Mutating a minibinder against a Halopolyspora algeriensis anti-sigma factor

The target was the anti-sigma regulatory factor (Ser/Thr protein kinase) from Halopolyspora algeriensis.

Target sequence: MEEGASSSRRRSMSLSVCDPVEELSLVRTVSRTWLRGYSDSTVLDALLVLDNLFTDAIRSGRTPRHVWLGFNSEGRLELEIIATQPSRQIASLGPLLISGGLGRLMLEDLTHSWGVESDEHQQRMWAVLEMTSWSLGQ

Starting binder: RGFFQVLEETPDGDELVAALRFLLTPRLREYRDELAAYLLDLLRDYFDVDEVDVWFEDGVFYFRVRR

Structure prediction before any mutation:
Amino acid sequence: MEEGASSSRRRSMSLSVCDPVEELSLVRTVSRTWLRGYSDSTVLDALLVLDNLFTDAIRSGRTPRHVWLGFNSEGRLELEIIATQPSRQIASLGPLLISGGLGRLMLEDLTHSWGVESDEHQQRMWAVLEMTSWSLGQ
Amino acid sequence: RGFFQVLEETPDGDELVAALRFLLTPRLREYRDELAAYLLDLLRDYFDVDEVDVWFEDGVFYFRVRR
């Protein structure tokens, strides 16, 4: 892939989302392809986290618009989803991750760290994961 | 942390069995069915297959895919 992509790894990827409900499978596929070379177990962990954040936004009444994945200086994977707030006061629904349900438990278990930051217009959800192994085949 | 671990794979890659290990706090056990359905959907997309078997045994999710 592409662009400034080096032979050893790409620095980051981003994807704009127009129809979140219909495009989650595409987001998964693009993300999986970008993570090529890591073990299946590590990629599946990353995709579980991605699904978790993406789905939380939808279930809480928000609209995912951007997905970003990139490696930080420590070699950890960072995932970020930016979603637009609903047009009204439906933002009174906080992220479901705060309630301690399945999504929160999965993030606590799978990630090094994660967080949610909001303003009136957007919510940014992010997570940081350890990535394991280069070029492992399955 | 990697909860997913391949246990068996045929030489040509047509069949794969793997463990998907979640920490089994009592809280996570009450979401077992929801998690299994979620994993089925994700795994079908990941392996691009129509059928995945997922089962839960001794605190571990396992799955099998046939391509």
């Amino acid at each position: 892939m592409e662009e400034g992509a080096s032979s050893s790894r790409r620095r980051s990827m981003s994807l704009s989302v127009c129809d979140p409900v219909e495009e989650l499978s595409l987001v998964r596929t693009v993300s999986r392809t970008w993570l090529r070379g890591y073990s299946d177990s590590t990629v599946l962990d990353a995709l579980l986290v991605l699904d978790n954040l993406f789905t939380d936004a939808i279930r809480s009444g928000r609209t995912p618009r951007h997905v970003w994945l990139g490696f930080n200086s420590e070699g950890r994977l960072e995932l970020e989803i930016i979603a637009t707030q609903p047009s009204r006061q439906i933002a009174s629904l906080g992220p479901l991750l705060i309630s301690g349900g399945l999504g929160r438990l999965m993030l606590e278990d799978l990630t090094h760290s994660w967080g949610v930051e909001s303003d009136e217009h957007q919510q940014r959800m992010w997570a940081v994961l350890e990535m394991t192994s280069w070029s492992l085949g399955q | 942390r990697g909860f997913f671990q391949v246990l068996e794979e045929t030489p040509d890659g047509d069949e794969l069995v793997a463990a998907l290990r979640f920490l089994l706090t009592p809280r996570l056990r009450e979401y077992r069915d929801e998690l299994a359905a979620y994993l089925l959907d994700l795994l079908r997309d990941y392996f691009d297959v129509d059928e995945v078997d997922v089962w839960f045994e001794d605190g571990v999710f396992y799955f099998r895919v046939r391509r």

All structures and binding outcomes here were predicted by computer rather than measured.

1. The first candidate was Tyr46Phe. The binder's helical Tyr46 lay against the target's Arg32, Asp40, Val43, Leu44 and Leu47, and hydrogen-bonded to Asp40. Against the starting design, Tyr46Phe lost on predicted binding, and the start remained the template. The mutant could not be placed reliably on the target. Phenylalanine keeps the ring but lacks the hydroxyl, so the bond to Asp40 probably mattered.

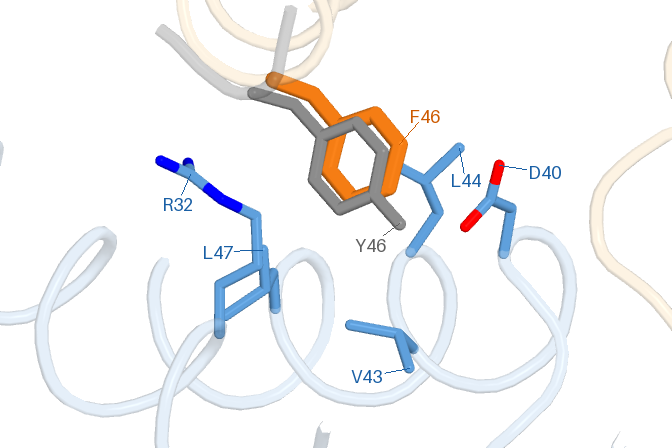
Tyr46Phe near target Arg32, Asp40, Val43, Leu44 and Leu47, with the old side chain in gray, the new one in orange and target residues in blue. Here and below, any dashes link polar atoms that lie close in one sampled model; some don't hold up in repeat predictions, and the text doesn't count them.

2. Arg1Met changed the binder's N-terminal residue, which only grazed the target's Asp109. Once it was introduced, the design became a much tighter binder in the model, and the new template. Met1 made no lasting target contact, but elsewhere the binder's Phe22 gained packing on target Leu48, and its Thr25 a hydrogen bond to Asp109. The benefit may have been indirect, through how the binder sat.

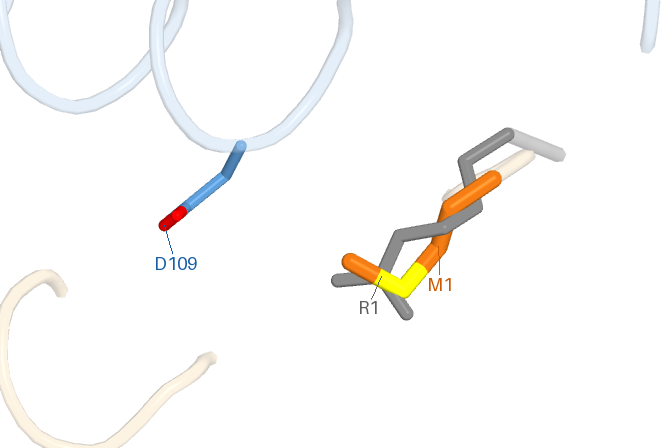
Arg1Met, shown with target Asp109.

3. Next came Val6Gln+Leu28His. Val6, on the binder's first strand, rested on the target's Asp40 and Ser41, while Leu28, in a loop, touched target Leu105. Introducing the pair sharply lowered predicted binding, and the template stayed. No dependable pose emerged. A polar histidine may have suited the leucine surface poorly, but its effect could not be separated from the glutamine's.

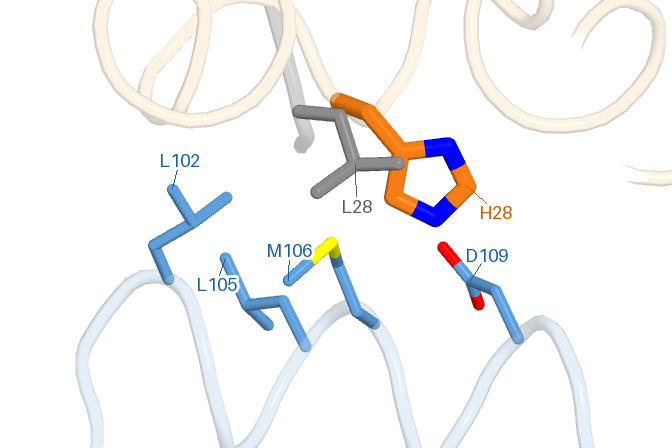
Leu28His, laid onto the earlier design's pose, with target Leu102, Leu105, Met106 and Asp109.

4. Leu35Pro replaced a residue of the binder's helix that contacted the target's Leu102. The variant showed greatly reduced binding in the prediction and was dropped. Its position on the target was left uncertain. Proline lacks the backbone NH that a helix needs, so it probably distorted this one as well as removing a hydrophobic contact.

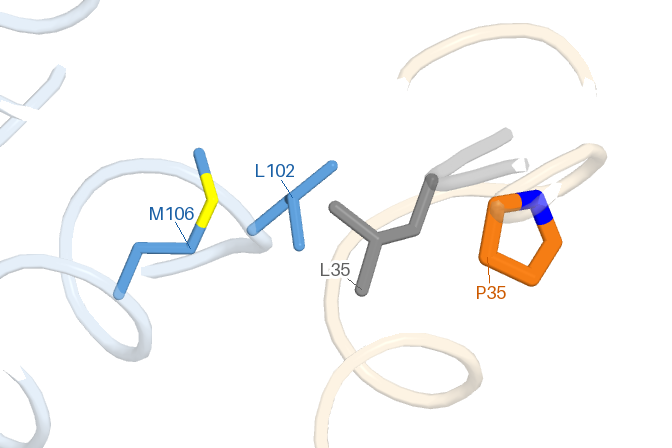
Leu35Pro, laid onto the earlier design's pose, with target Leu102 and Met106.

5. Asp41Glu+Val60Tyr combined a helix mutation with one on the fourth strand. The binder's Asp41 formed a salt bridge with the target's Arg28, and Val60 had no consistent target contact. Against the template, the pair won on predicted binding, and both were carried forward. Glu41 only brushed Arg28 in this model and Tyr60 made no regular contact, so the interface neither explained the gain nor showed which mutation supplied it.

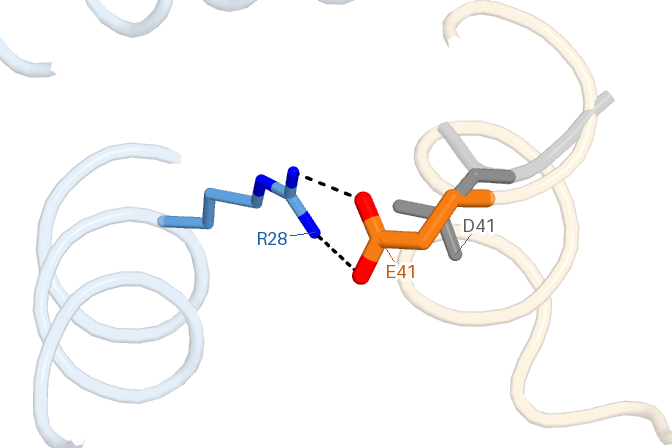
Asp41Glu, shown with target Arg28.

6. Leu43Asn altered a binder helix residue that sat against the target's Leu44. With it in place, the design became a far weaker binder by prediction, and the template was kept. The model found no convincing arrangement for the complex. Asparagine is polar and a poor helix former, so it could have spoiled both the hydrophobic contact and the binder's local structure.

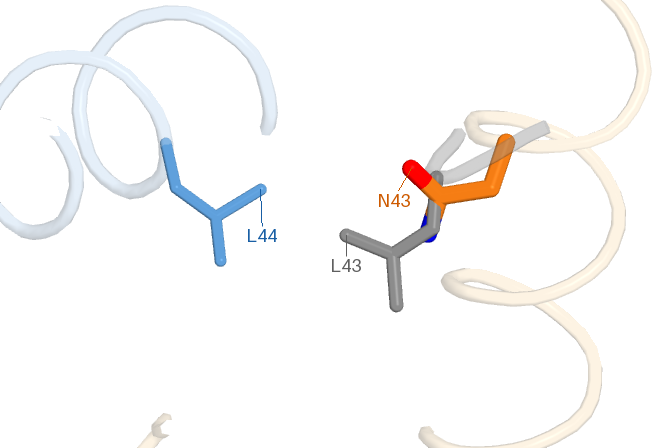
Leu43Asn, shown with target Leu44.

7. In Leu20Trp+Thr25Arg, both original residues were marginal contacts in the template: Leu20, on the second strand, with the target's Leu44, and Thr25, in a loop, with its Asp109. Introducing them lowered computed binding steeply, and neither was kept. Trp20 did pack on Leu44, and the binder's Leu42 reached target Leu47, but Arg25 hardly met Asp109. The binder's Phe4 also lost its backbone hydrogen bond to target Asp45. Added bulk may have shifted the first strand, though either mutation could have been responsible.

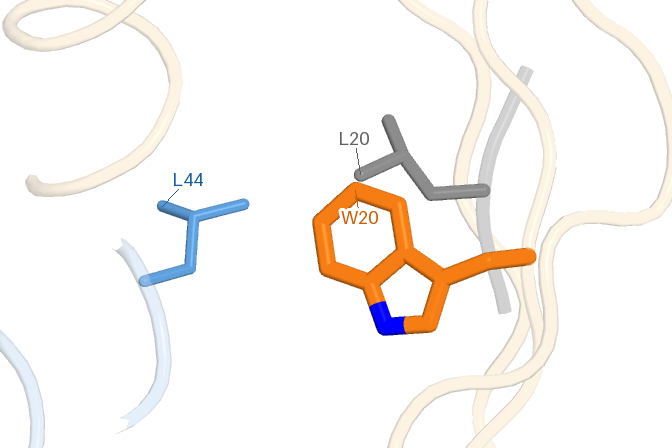
Leu20Trp, shown with target Leu44.

8. Phe3Leu changed a residue in the binder's N-terminal loop. Phe3 leaned on the target's Asp109 and Leu110 and made a backbone hydrogen bond to its Asp45. The variant showed improved predicted binding and became the template. Leu3 kept all of those contacts, so they gave no clear reason for the gain. A smaller hydrophobic side chain may simply have fitted more comfortably.

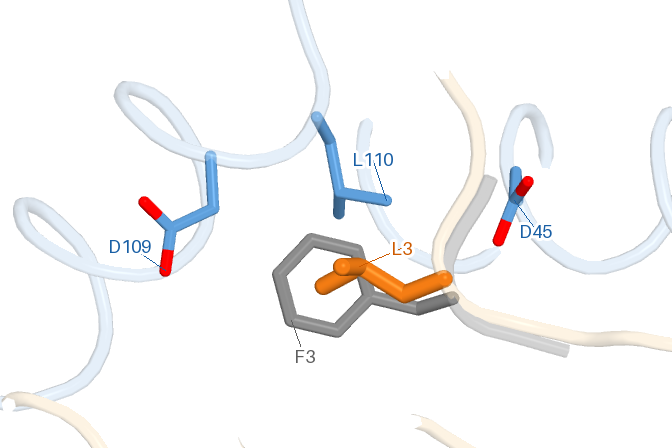
Phe3Leu, shown with target Asp45, Asp109 and Leu110.

9. The next candidate was Gln5Gly+Leu28Ser. On the binder's first strand, Gln5 skimmed the target's Ser41, while loop residue Leu28 now covered target Leu105 and Met106. Against the template, the pair lost heavily on predicted binding and was discarded. Gly5 had no stable contact, and Ser28 scarcely reached Leu105. As in candidate 3, a polar replacement for Leu28 accompanied a large loss, suggesting a need for hydrophobic cover. Neither candidate isolated that position, however, and glycine could also have loosened the strand.

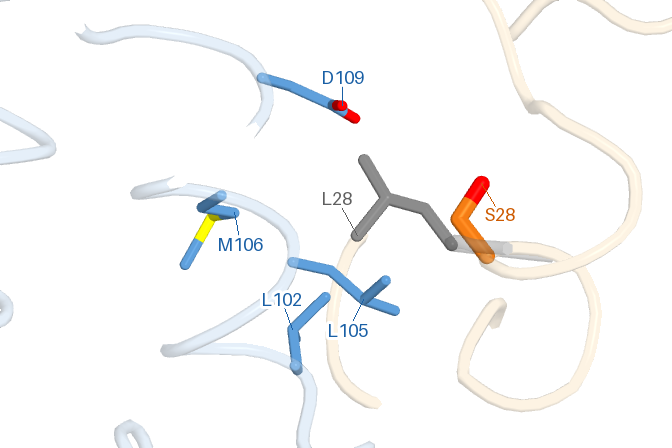
Leu28Ser, shown with target Leu102, Leu105, Met106 and Asp109.

10. Leu3Arg+Leu35Arg replaced two binder leucines. Leu3 touched the target's Asp109 and Leu110 and bonded through its backbone to target Asp45, while Leu35 lay on target Leu102 and Met106. Once these mutations were introduced, the binder was predicted to be much weaker, and the template stood. Arg3 kept the old contacts and added a hydrogen bond to the Asp109 backbone, whereas Arg35 kept only Met106. The binder's Glu41 and Leu42 also lost their salt bridge and packing, respectively, with target Arg28. A charge on the hydrophobic patch at Leu102 was a plausible cause, though Arg3 could not be ruled out.

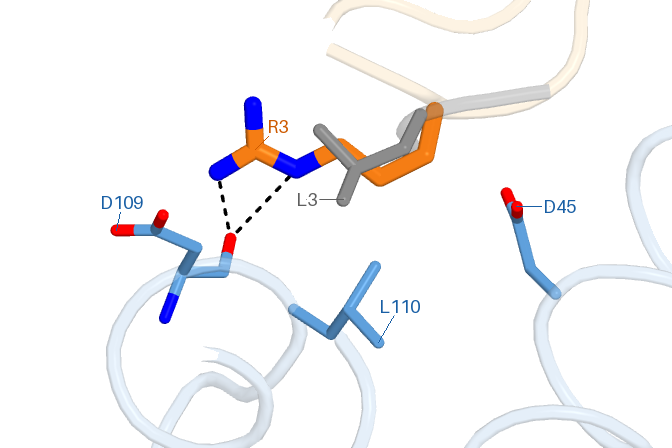
Leu3Arg, shown with target Asp45, Asp109 and Leu110.

11. Leu42Trp enlarged a binder helix residue that contacted the target's Arg28, Leu44 and Leu48. Introducing it left predicted binding essentially intact, and the template was unchanged. Trp42 gave up Arg28 and spread across target Leu44, Leu47, Leu48 and Asp51. The binder's Tyr46 gained a hydrogen bond to target Arg32, but its Phe4 and Val6 stopped packing on target Ser41. Its Arg27 traded a salt bridge with target Glu108 for packing on Glu108 and Asp109. These gains and losses apparently cancelled.

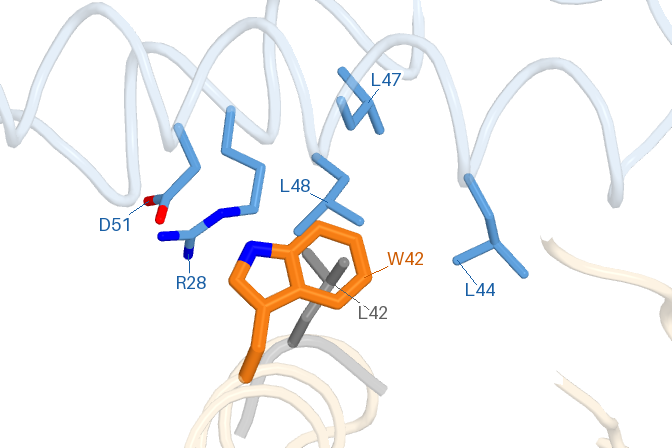
Leu42Trp, shown with target Arg28, Leu44, Leu47, Leu48 and Asp51.

12. Val6Arg returned to the binder's first strand, where Val6 touched the target's Asp40 and Ser41 and made a backbone hydrogen bond to Ser41. The variant showed about the same computed binding and was not adopted. Arg6 formed a salt bridge with Asp40, the binder's Phe47 also reached that residue, and its Glu9 no longer sat near that like charge. Better charge pairing may have been offset by the loss of the Ser41 contacts.

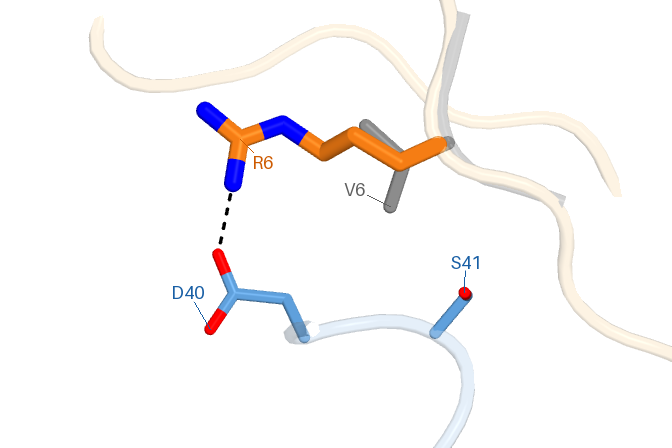
Val6Arg, shown with target Asp40 and Ser41.

13. Glu41Asp restored the starting residue at this helix position. In the current template, the binder's Glu41 had a salt bridge to the target's Arg28 but lay close to the like charge of its Asp51. Against the template, Glu41Asp tied on predicted binding, so Glu41 stayed. The shorter Asp41 kept the bridge and avoided Asp51. The tie hinted that Val60Tyr had contributed to the gain in candidate 5, although that mutation was never tried alone.

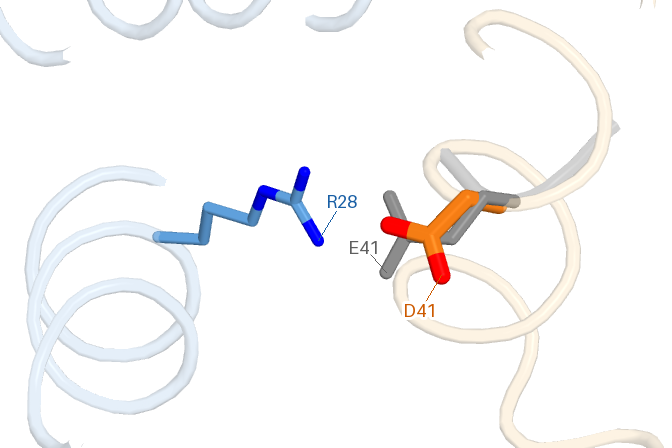
Glu41Asp, shown with target Arg28.

14. Leu42Met revisited the binder residue lying against the target's Arg28, Leu44 and Leu48. With methionine there, the modelled binder was neither clearly tighter nor weaker, and Leu42 was retained. Met42 packed on target Leu47 and Leu48, while the binder's Asp45 lost its hydrogen bond to target Ser25. Together with the tryptophan result, this suggested that the leucine-rich surface accepted hydrophobic side chains of quite different shapes.

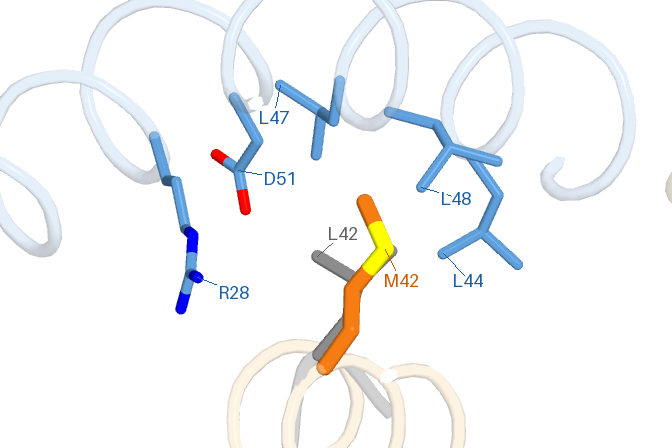
Leu42Met, shown with target Arg28, Leu44, Leu47, Leu48 and Asp51.

15. Asp45Glu lengthened an acidic residue on the binder's helix that hydrogen-bonded to the target's Ser25 and formed a salt bridge with its Arg28. Introducing it left expected binding about where it was, and the template remained. Glu45 preserved both interactions, though the binder's Glu41 and Leu42 lost their hold on Arg28. An acid of either length seemed able to serve here.

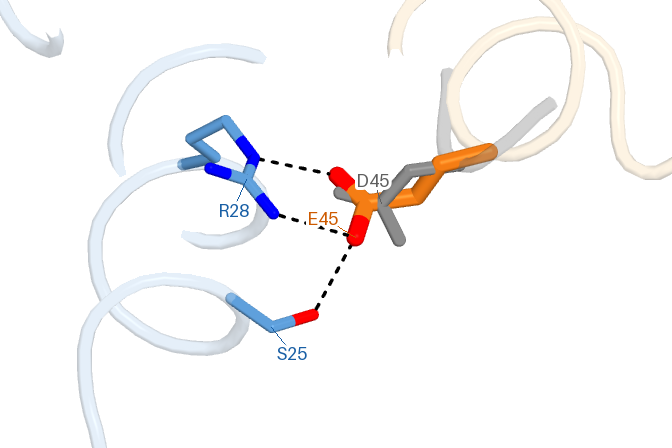
Asp45Glu, shown with target Ser25 and Arg28.

16. Glu41Gln removed the charge from the binder residue that paired with the target's Arg28 and sat near its Asp51. The variant showed practically unchanged predicted binding and was not kept. Gln41 made only glancing contact with Arg28. The salt bridge appeared dispensable, perhaps because the repulsion from Asp51 went with it, or because the binder's Asp45 already engaged Arg28.

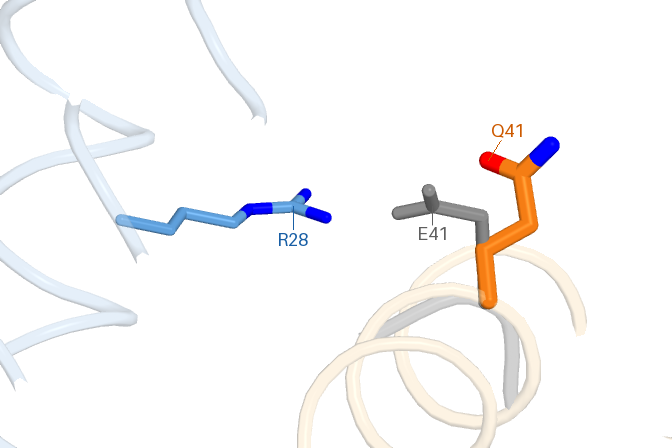
Glu41Gln, shown with target Arg28.

The best design overall was candidate 8, carrying Arg1Met+Phe3Leu+Asp41Glu+Val60Tyr. It was predicted to bind far better than the start, with a confidently modelled interface.

Final binder: MGLFQVLEETPDGDELVAALRFLLTPRLREYRDELAAYLLELLRDYFDVDEVDVWFEDGYFYFRVRR

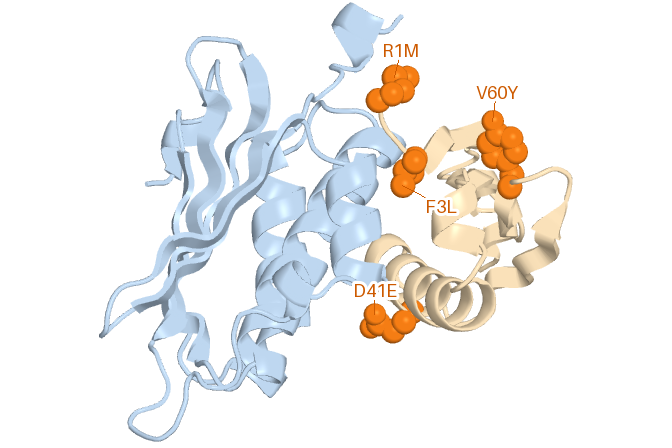
The final complex, with the target in pale blue, the binder in pale orange and side chains that differ from the start as orange spheres.

For this target, the predictions favored hydrophobic cover over two helical surfaces. The binder's Phe4, Phe22, Tyr38, Leu39, Leu42 and Leu43 covered the target's Leu44 and Leu48, while its Leu28, Tyr31 and Leu35 covered target Leu102, Leu105 and Met106. Binder position 42 accepted leucine, methionine or tryptophan, and position 3 did better with leucine than phenylalanine beside target Asp109 and Leu110.

Around those surfaces, the models favored tyrosine at binder position 46, with its hydroxyl available to target Asp40. Backbone hydrogen bonds ran from the binder's Leu3 and Phe4 to target Asp45, and its Thr25 and Arg27 made polar contacts with the acidic Glu108 and Asp109 patch. Either acid worked at binder position 45, facing target Ser25 and Arg28, while position 41 needed no charge. Methionine was preferred to arginine at position 1, despite making no lasting contact.

The predictions argued against proline at binder position 35, asparagine at 43 and phenylalanine at 46. With less certainty, because they came in pairs, they also argued against polar or charged residues at 28 and 35, and against tryptophan at 20 combined with arginine at 25.